User: The target is a GCN5 family N-acetyltransferase from Actinomycetota: MFDSAVAWLTAQGRTGQWGSEPFSTDPARVARVEEWAAAGGMRIAEVDGEPAGCLVVGPAMPYVTPAPEPEVYVRVLVVDRRFPGRGIGAALLERARAEAAEQGISLVRVDCYAGDDGRLVKYYESQGFTRTEPFTVGEWPGQLLEMRL

The starting nanobody is: QVQLVESGGGSVQAGGSLRLSCAASGSISSFFLVGWFRQAPGKEREGVAALVTSTRKTYYANSVKGRFTVSLDNAKNTVYLQMNSLKPEDTALYYCAALLHPGTMLSSSDEMDYWGQGTQVTVSA

Predicted starting complex, target first:
């Protein structure tokens, strides 16, 4: 079966320009997409049968405080620009919550970039997450958040 | 603060070899991936190679595949780019870069999180 999710994700880097090179791929971008697909925790949201967003769950990032209990950790949340305001991110996060419930897990965590006036932090708070711990990696400001079921 | 420092650039004749080094001030295993980029005069910066730190899986631009090898030495906290069979077309300023978080929103996040200052590679005919 053809993996349309990988094709869609690869194309996201090309859809911002007419005349993008058909085979010119940044090795770092290819690495990201292939690692998302290979992880086994990738979920795709669709709108009318078209891919519209991606969730990847998996192990916590190595730079965050380890969880004190079993968790579902959101590693990737991506929403296609063609579908703003459709609640695709909320649906993907509800999928993560549902998976935690199915496994008897009470904790869902995520981290994000905390700059830009906390725009991403506020997004996750609007989705029911609570800030737990700010952190930095060098000059990269981060925020860890959690949701209890 | 996280710094990436490239070294090993220089001038060589076509067919020669160079090894670039990228030393990180923080733990390089904390990054999701490390990449090498290059920019020739009058051209856009392009990705050359990438390494996923947890799996050591490597990726290459078609123009360098088979000639360049990226590797990671955790003990030295350094990523290398071994460049063999160099061509005049490989002349460029070479940059090391690292990506911390794999899950950046696609619409805003084609950029790496940290960049080095670059090291010049010049290949004469």

How does it sit on the target?

Model: CDR3 supplies much of the interface. Its Leu100, His101, Asp113 and Tyr114 gather around target Trp140, Pro102 reaches target Trp36, and Asp110 pairs with target Arg29. CDR1 and CDR2 lie along the target helix that includes Pro27 through Glu35. Numbering is sequential along each chain, not by an antibody scheme. All structures and outcomes here come from computation, not measurement.

User: What does P102D do to the binder?

Model: Pro102 rests against target Met61, and its backbone hydrogen-bonds to target Trp36. The substitution is expected to reduce affinity. Aspartate keeps that bond and adds a salt bridge to target Arg75, but the Met61 contact goes, as does binder His101's bond to the backbone of target Asp111. The new charge pair probably cannot replace proline's packing and rigidity.

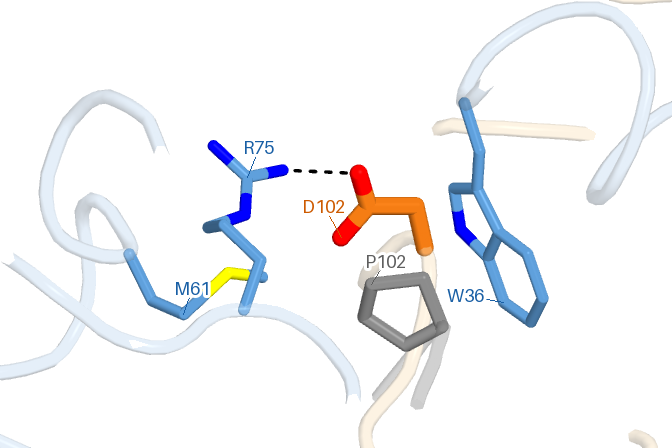
P102D beside target Trp36, Met61 and Arg75, with the old side chain gray, the new one orange and target residues blue. Each close-up shows one of several predicted models, with close polar atoms joined by dashes; the text follows the consensus of the predictions, so the two can differ.

User: And L33F, in CDR1?

Model: Leu33 touches target Ala28 and Arg32. Predicted affinity is lower than for the incumbent, the best design so far. Phenylalanine touches only Ala28, and binder Ala50 loses its own contact with that residue. The larger ring may fit less comfortably against the helix.

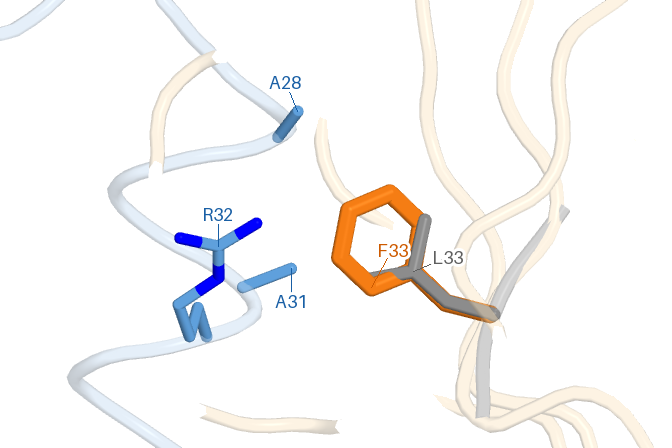
L33F near target Ala28, Ala31 and Arg32.

User: What about H101W, M105Y and S107D together?

Model: His101 bonds to the target's Asp111 backbone and leans on Trp140. Met105 lies against target Val78 and Val79, while Ser107 grazes target Arg81. The mutant shows a large predicted loss. It cannot be placed reliably, so its contacts are unknown. Two bulkier rings might crowd CDR3, but no single substitution can be blamed.

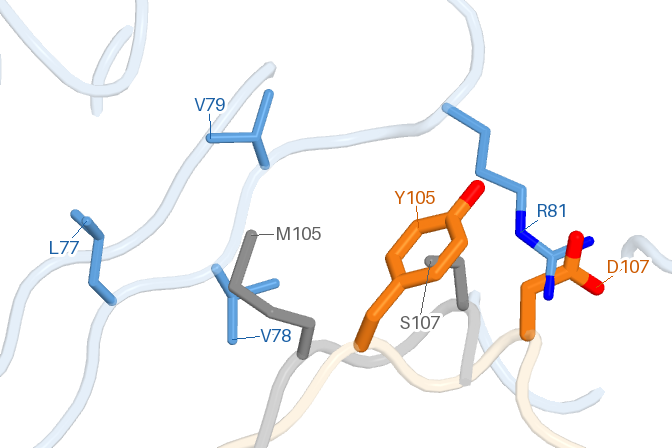
M105Y and S107D, overlaid on the incumbent's pose, near target Val78, Val79 and Arg81.

User: How do L33R, Y59N and Y114N fare?

Model: Leu33 meets target Ala28 and Arg32, and Tyr59 covers target Pro27, Val30, Ala31 and Glu34. Tyr114 contacts target Trp140 and bonds to the Val137 backbone. Predicted affinity falls sharply, and no dependable pose emerges. Removing two aromatic rings while putting a positive charge near target Arg32 could explain it.

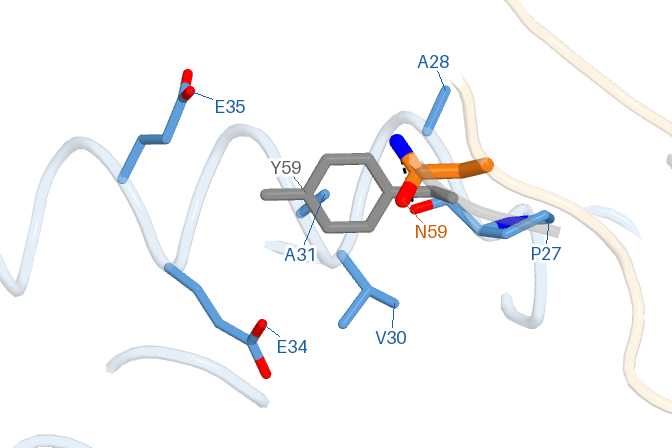
Y59N facing target Pro27, Val30, Ala31 and Glu34.

User: Suppose the substitutions are P102V, L106E and D113I.

Model: Pro102 engages target Trp36 and Met61, Leu106 brushes target Val78, and Asp113 both touches and hydrogen-bonds to target Trp140. This combination is expected to reduce affinity greatly. Its placement is uncertain. Isoleucine's side chain cannot hydrogen-bond and valine lacks proline's backbone constraint, though their separate effects are unknown.

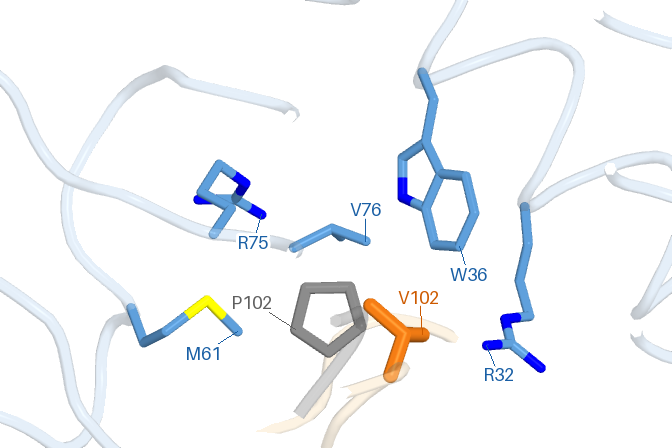
P102V among target Trp36, Met61, Arg75 and Val76.

User: What happens with L33F, V52I and D110W?

Model: Leu33 sits on target Ala28 and Arg32, Val52 sits on target Glu35, and Asp110 forms a salt bridge with target Arg29. The result is a predicted loss. Phe33 keeps both contacts here, Ile52 adds target Ala31, and Trp110 spreads over target residues including Leu9, Gln12 and Arg29, bonding to the Gln12 backbone. The extra packing may not repay the missing salt bridge, although L33F is also unfavorable alone.

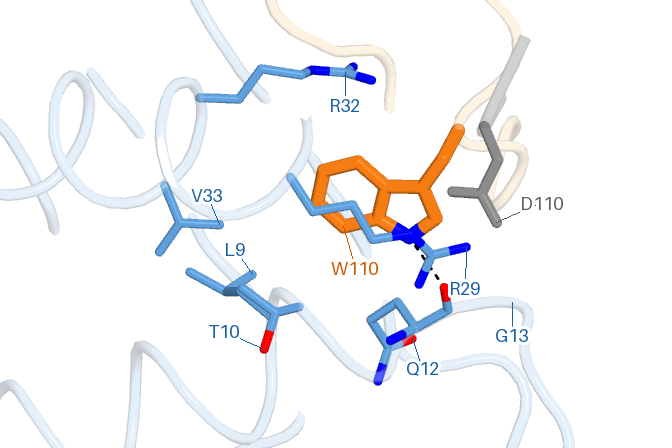
D110W with target Leu9, Gln12, Arg29 and Arg32.

User: And L100S by itself?

Model: Leu100 nestles among target Tyr63, Val137 and Trp140. Predicted affinity is lower. Serine retains only Trp140, even as binder His101 finds new hydrogen bonds to target Tyr63 and Asp111 in place of its backbone bond. A small polar side chain probably leaves this hydrophobic patch poorly covered.

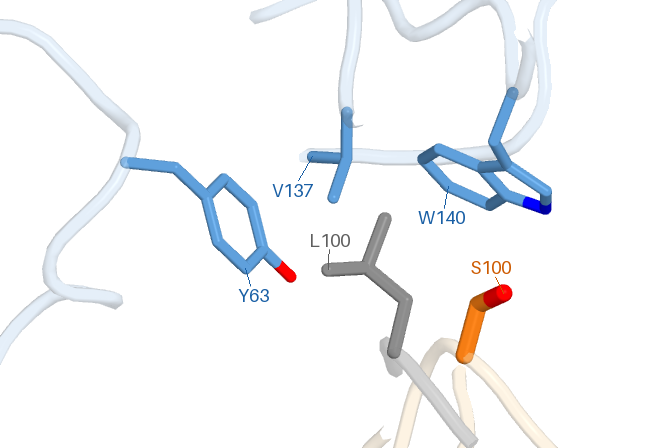
L100S beside target Tyr63, Val137 and Trp140.

User: How about G103V, S108D and D113K?

Model: Gly103 lightly touches target Trp36 and the strand from Arg75 to Leu77. Ser108 skims target Arg81, and Asp113 bonds to target Trp140. A large predicted loss follows, without a trustworthy pose. Valine may lack room where glycine fits, or the charge reversal may disturb the Trp140 contact; this mutant cannot separate the causes.

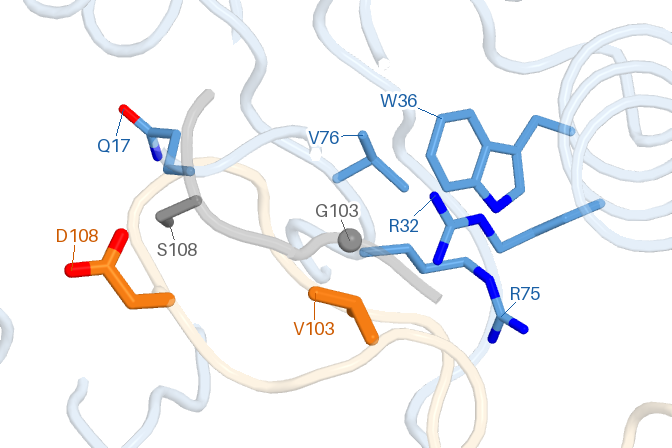
S108D and G103V with target Arg32, Trp36, Arg75 and Val76.

User: What comes of T55N, L106S and S107P?

Model: Thr55, Leu106 and Ser107 make only glancing contact with target Glu35, Val78 and Arg81, respectively. Predicted affinity is essentially unchanged, so the starting design remains the incumbent. Asn55 hydrogen-bonds to Glu35, Ser106 has no lasting contact, and Pro107 still grazes Arg81. These positions seem tolerant, perhaps because the original side chains contribute little.

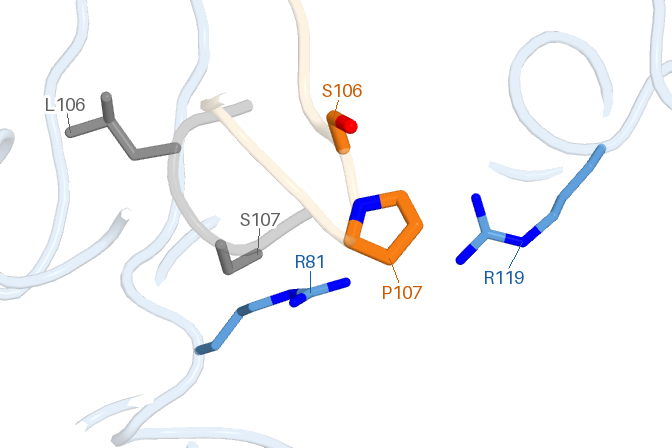
L106S and S107P near target Arg81 and Arg119, with the old binder overlaid on the new pose.

User: And T55N combined with H101W and D110S?

Model: Thr55 brushes target Glu35, His101 engages target Asp111 and Trp140, and Asp110 pairs with target Arg29. Predicted affinity is far lower. The nanobody shifts, Trp101 lands on target Pro62 and Tyr63, and neither Asn55 nor Ser110 holds a contact. Binder Glu111 also approaches the similarly charged target Asp26. Displacement, repulsion and the lost salt bridge may all contribute.

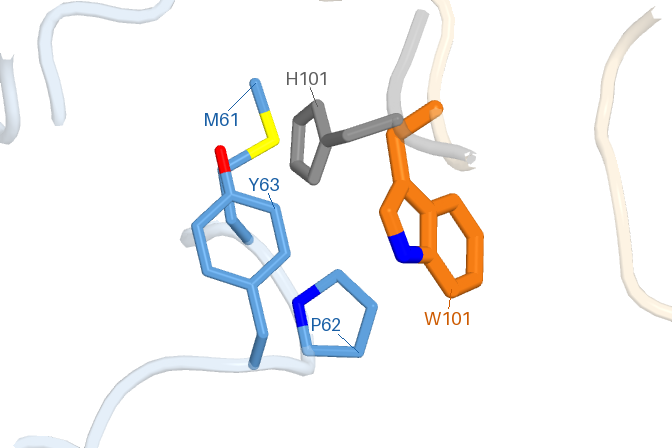
H101W near target Met61, Pro62 and Tyr63, with the old binder superimposed on the new pose.

User: What does H101W do alone?

Model: It replaces just the histidine that meets target Trp140 and the Asp111 backbone. That is enough for a large predicted loss. Tryptophan settles instead on target Met61, Pro62 and Tyr63, the pose moves, and binder Gln1 and Val2 leave target Glu139 and Gly138. The double ring is probably too large for histidine's place.

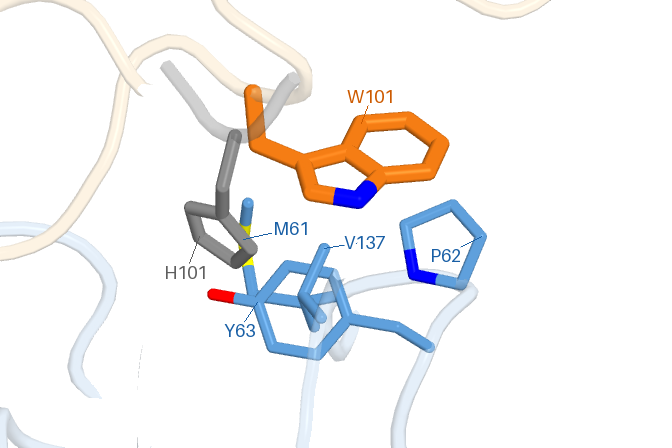
H101W with target Met61, Pro62, Tyr63 and Val137, the old binder laid onto the new pose.

User: And H101W with T104G and S107D?

Model: Alongside His101's contacts with target Asp111 and Trp140, Thr104 and Ser107 just reach target Val78 and Arg81. This mutant is expected to reduce affinity severely, and its position is unresolved. The tryptophan could account for that alone, so little can be learned about its companions.

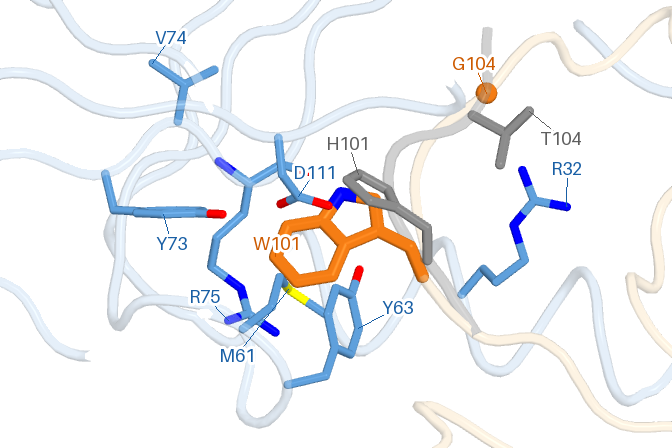
H101W and T104G, overlaid on the incumbent's pose, near target Met61, Tyr63, Arg75 and Asp111.

User: What about L100V?

Model: Leu100 contacts target Tyr63, Val137 and Trp140. The substitution is expected to enhance affinity, and this mutant becomes the incumbent. Valine keeps all those partners. Binder Phe31 now reaches Val137, and Tyr114 adds bonds to the target backbone at Glu139 and Trp140, although Leu33 loses target Arg32 and His101 loses its bond to target Asp111. A shorter hydrophobic side chain may let its neighbors settle closer to this part of the target.

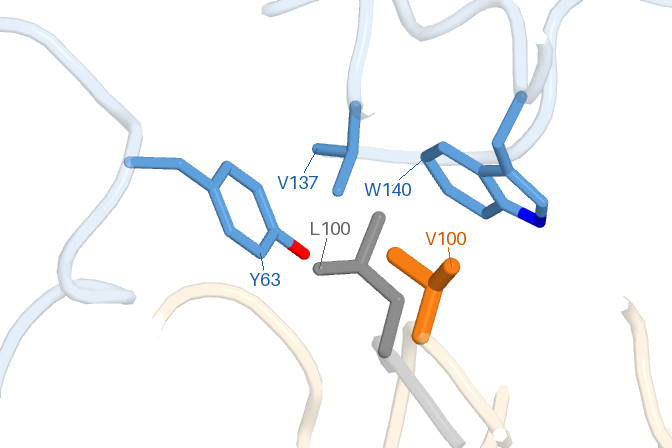
L100V beside target Tyr63, Val137 and Trp140.

User: With Val100 carried forward, what does P102G do?

Model: Pro102 now lies against target Met61 and Val76, still bonding to Trp36. Predicted affinity drops steeply. Glycine preserves the backbone bond but loses both packing contacts. As with aspartate, that bond seems insufficient without the ring's nonpolar surface and stiffness.

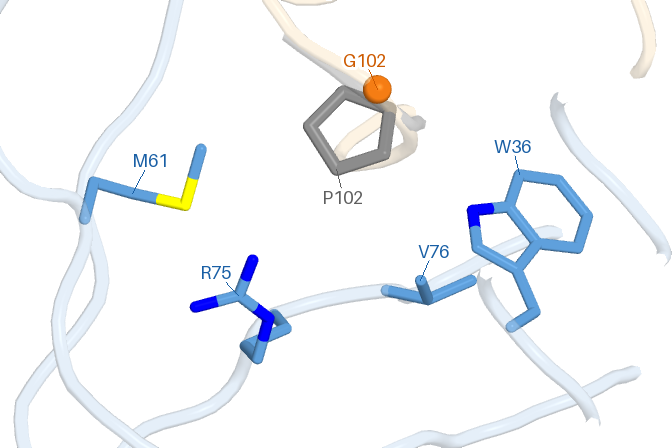
P102G among target Trp36, Met61, Arg75 and Val76.

User: How do L106Y, S108D and Y114F fare?

Model: In the incumbent, Leu106 rests on target Arg119 and Leu120, and Ser108 grazes target Arg81. Tyr114 touches target Trp140 and bonds to the backbone of Val137, Glu139 and Trp140. The mutant brings a predicted gain, and all three substitutions are kept.

Tyr106 lies against target Val79 and Arg81, while Asp108 touches target Gln12 and forms a salt bridge with Arg81. Phe114 gives up the hydroxyl's bonds but contacts target Glu139 and Trp140. New backbone hydrogen bonds also join binder Ser107 to target Val79 and binder Pro102 to target Arg32. Better complementarity around Arg81 is a plausible reason, but no substitution is isolated.

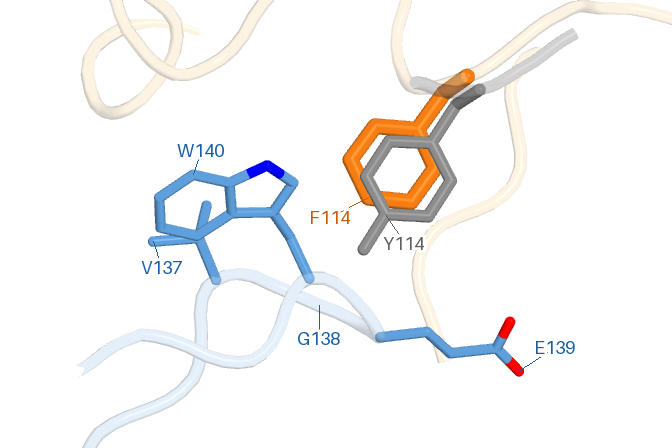
Y114F next to target Val137, Gly138, Glu139 and Trp140.

User: What does L33P do on that background?

Model: Leu33 touches only target Ala28 here. Predicted affinity is much lower, and the mutant has no well-defined pose. One small contact hardly explains this; proline may distort CDR1 by restricting the backbone and removing its amide hydrogen.

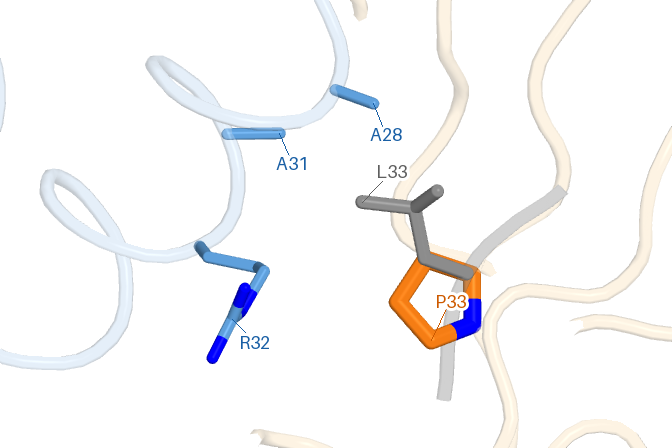
L33P, overlaid on the incumbent's pose, near target Ala28, Ala31 and Arg32.

User: Which design is best overall?

Model: The one carrying L100V, L106Y, S108D and Y114F. Its predicted affinity is far higher than the starting design's, with moderate confidence in the modelled interface.

Its sequence is: QVQLVESGGGSVQAGGSLRLSCAASGSISSFFLVGWFRQAPGKEREGVAALVTSTRKTYYANSVKGRFTVSLDNAKNTVYLQMNSLKPEDTALYYCAALVHPGTMYSDSDEMDFWGQGTQVTVSA

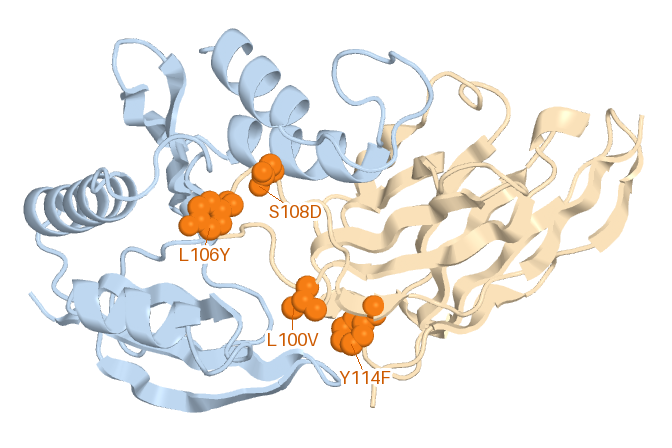
The whole final complex, with the target pale blue, the binder pale orange and side chains that differ from the start as orange spheres.

User: What does this target want from a binder?

Model: The predictions favor a closely fitting CDR3: a compact hydrophobic residue at 100 for target Tyr63, Val137 and Trp140, histidine over tryptophan at 101, and proline at 102 against target Met61 and Val76. As a set, they also favor aromatic Tyr106 and acidic Asp108 beside target Arg81, with Phe114 on target Trp140.

The best design retains Leu33 and Tyr59 on the target helix, nonpolar Met105 against target Leu120 and Tyr123, Asp110 opposite target Arg29, and Asp113 at target Trp140. Apart from Leu33, these are changed only in combinations, so their individual importance is less certain.

The predictions argue against phenylalanine or proline at 33, serine at 100, tryptophan's bulk at 101, and glycine or aspartate at 102. An added salt bridge or broader packing does not guarantee a predicted gain when it costs an existing fit.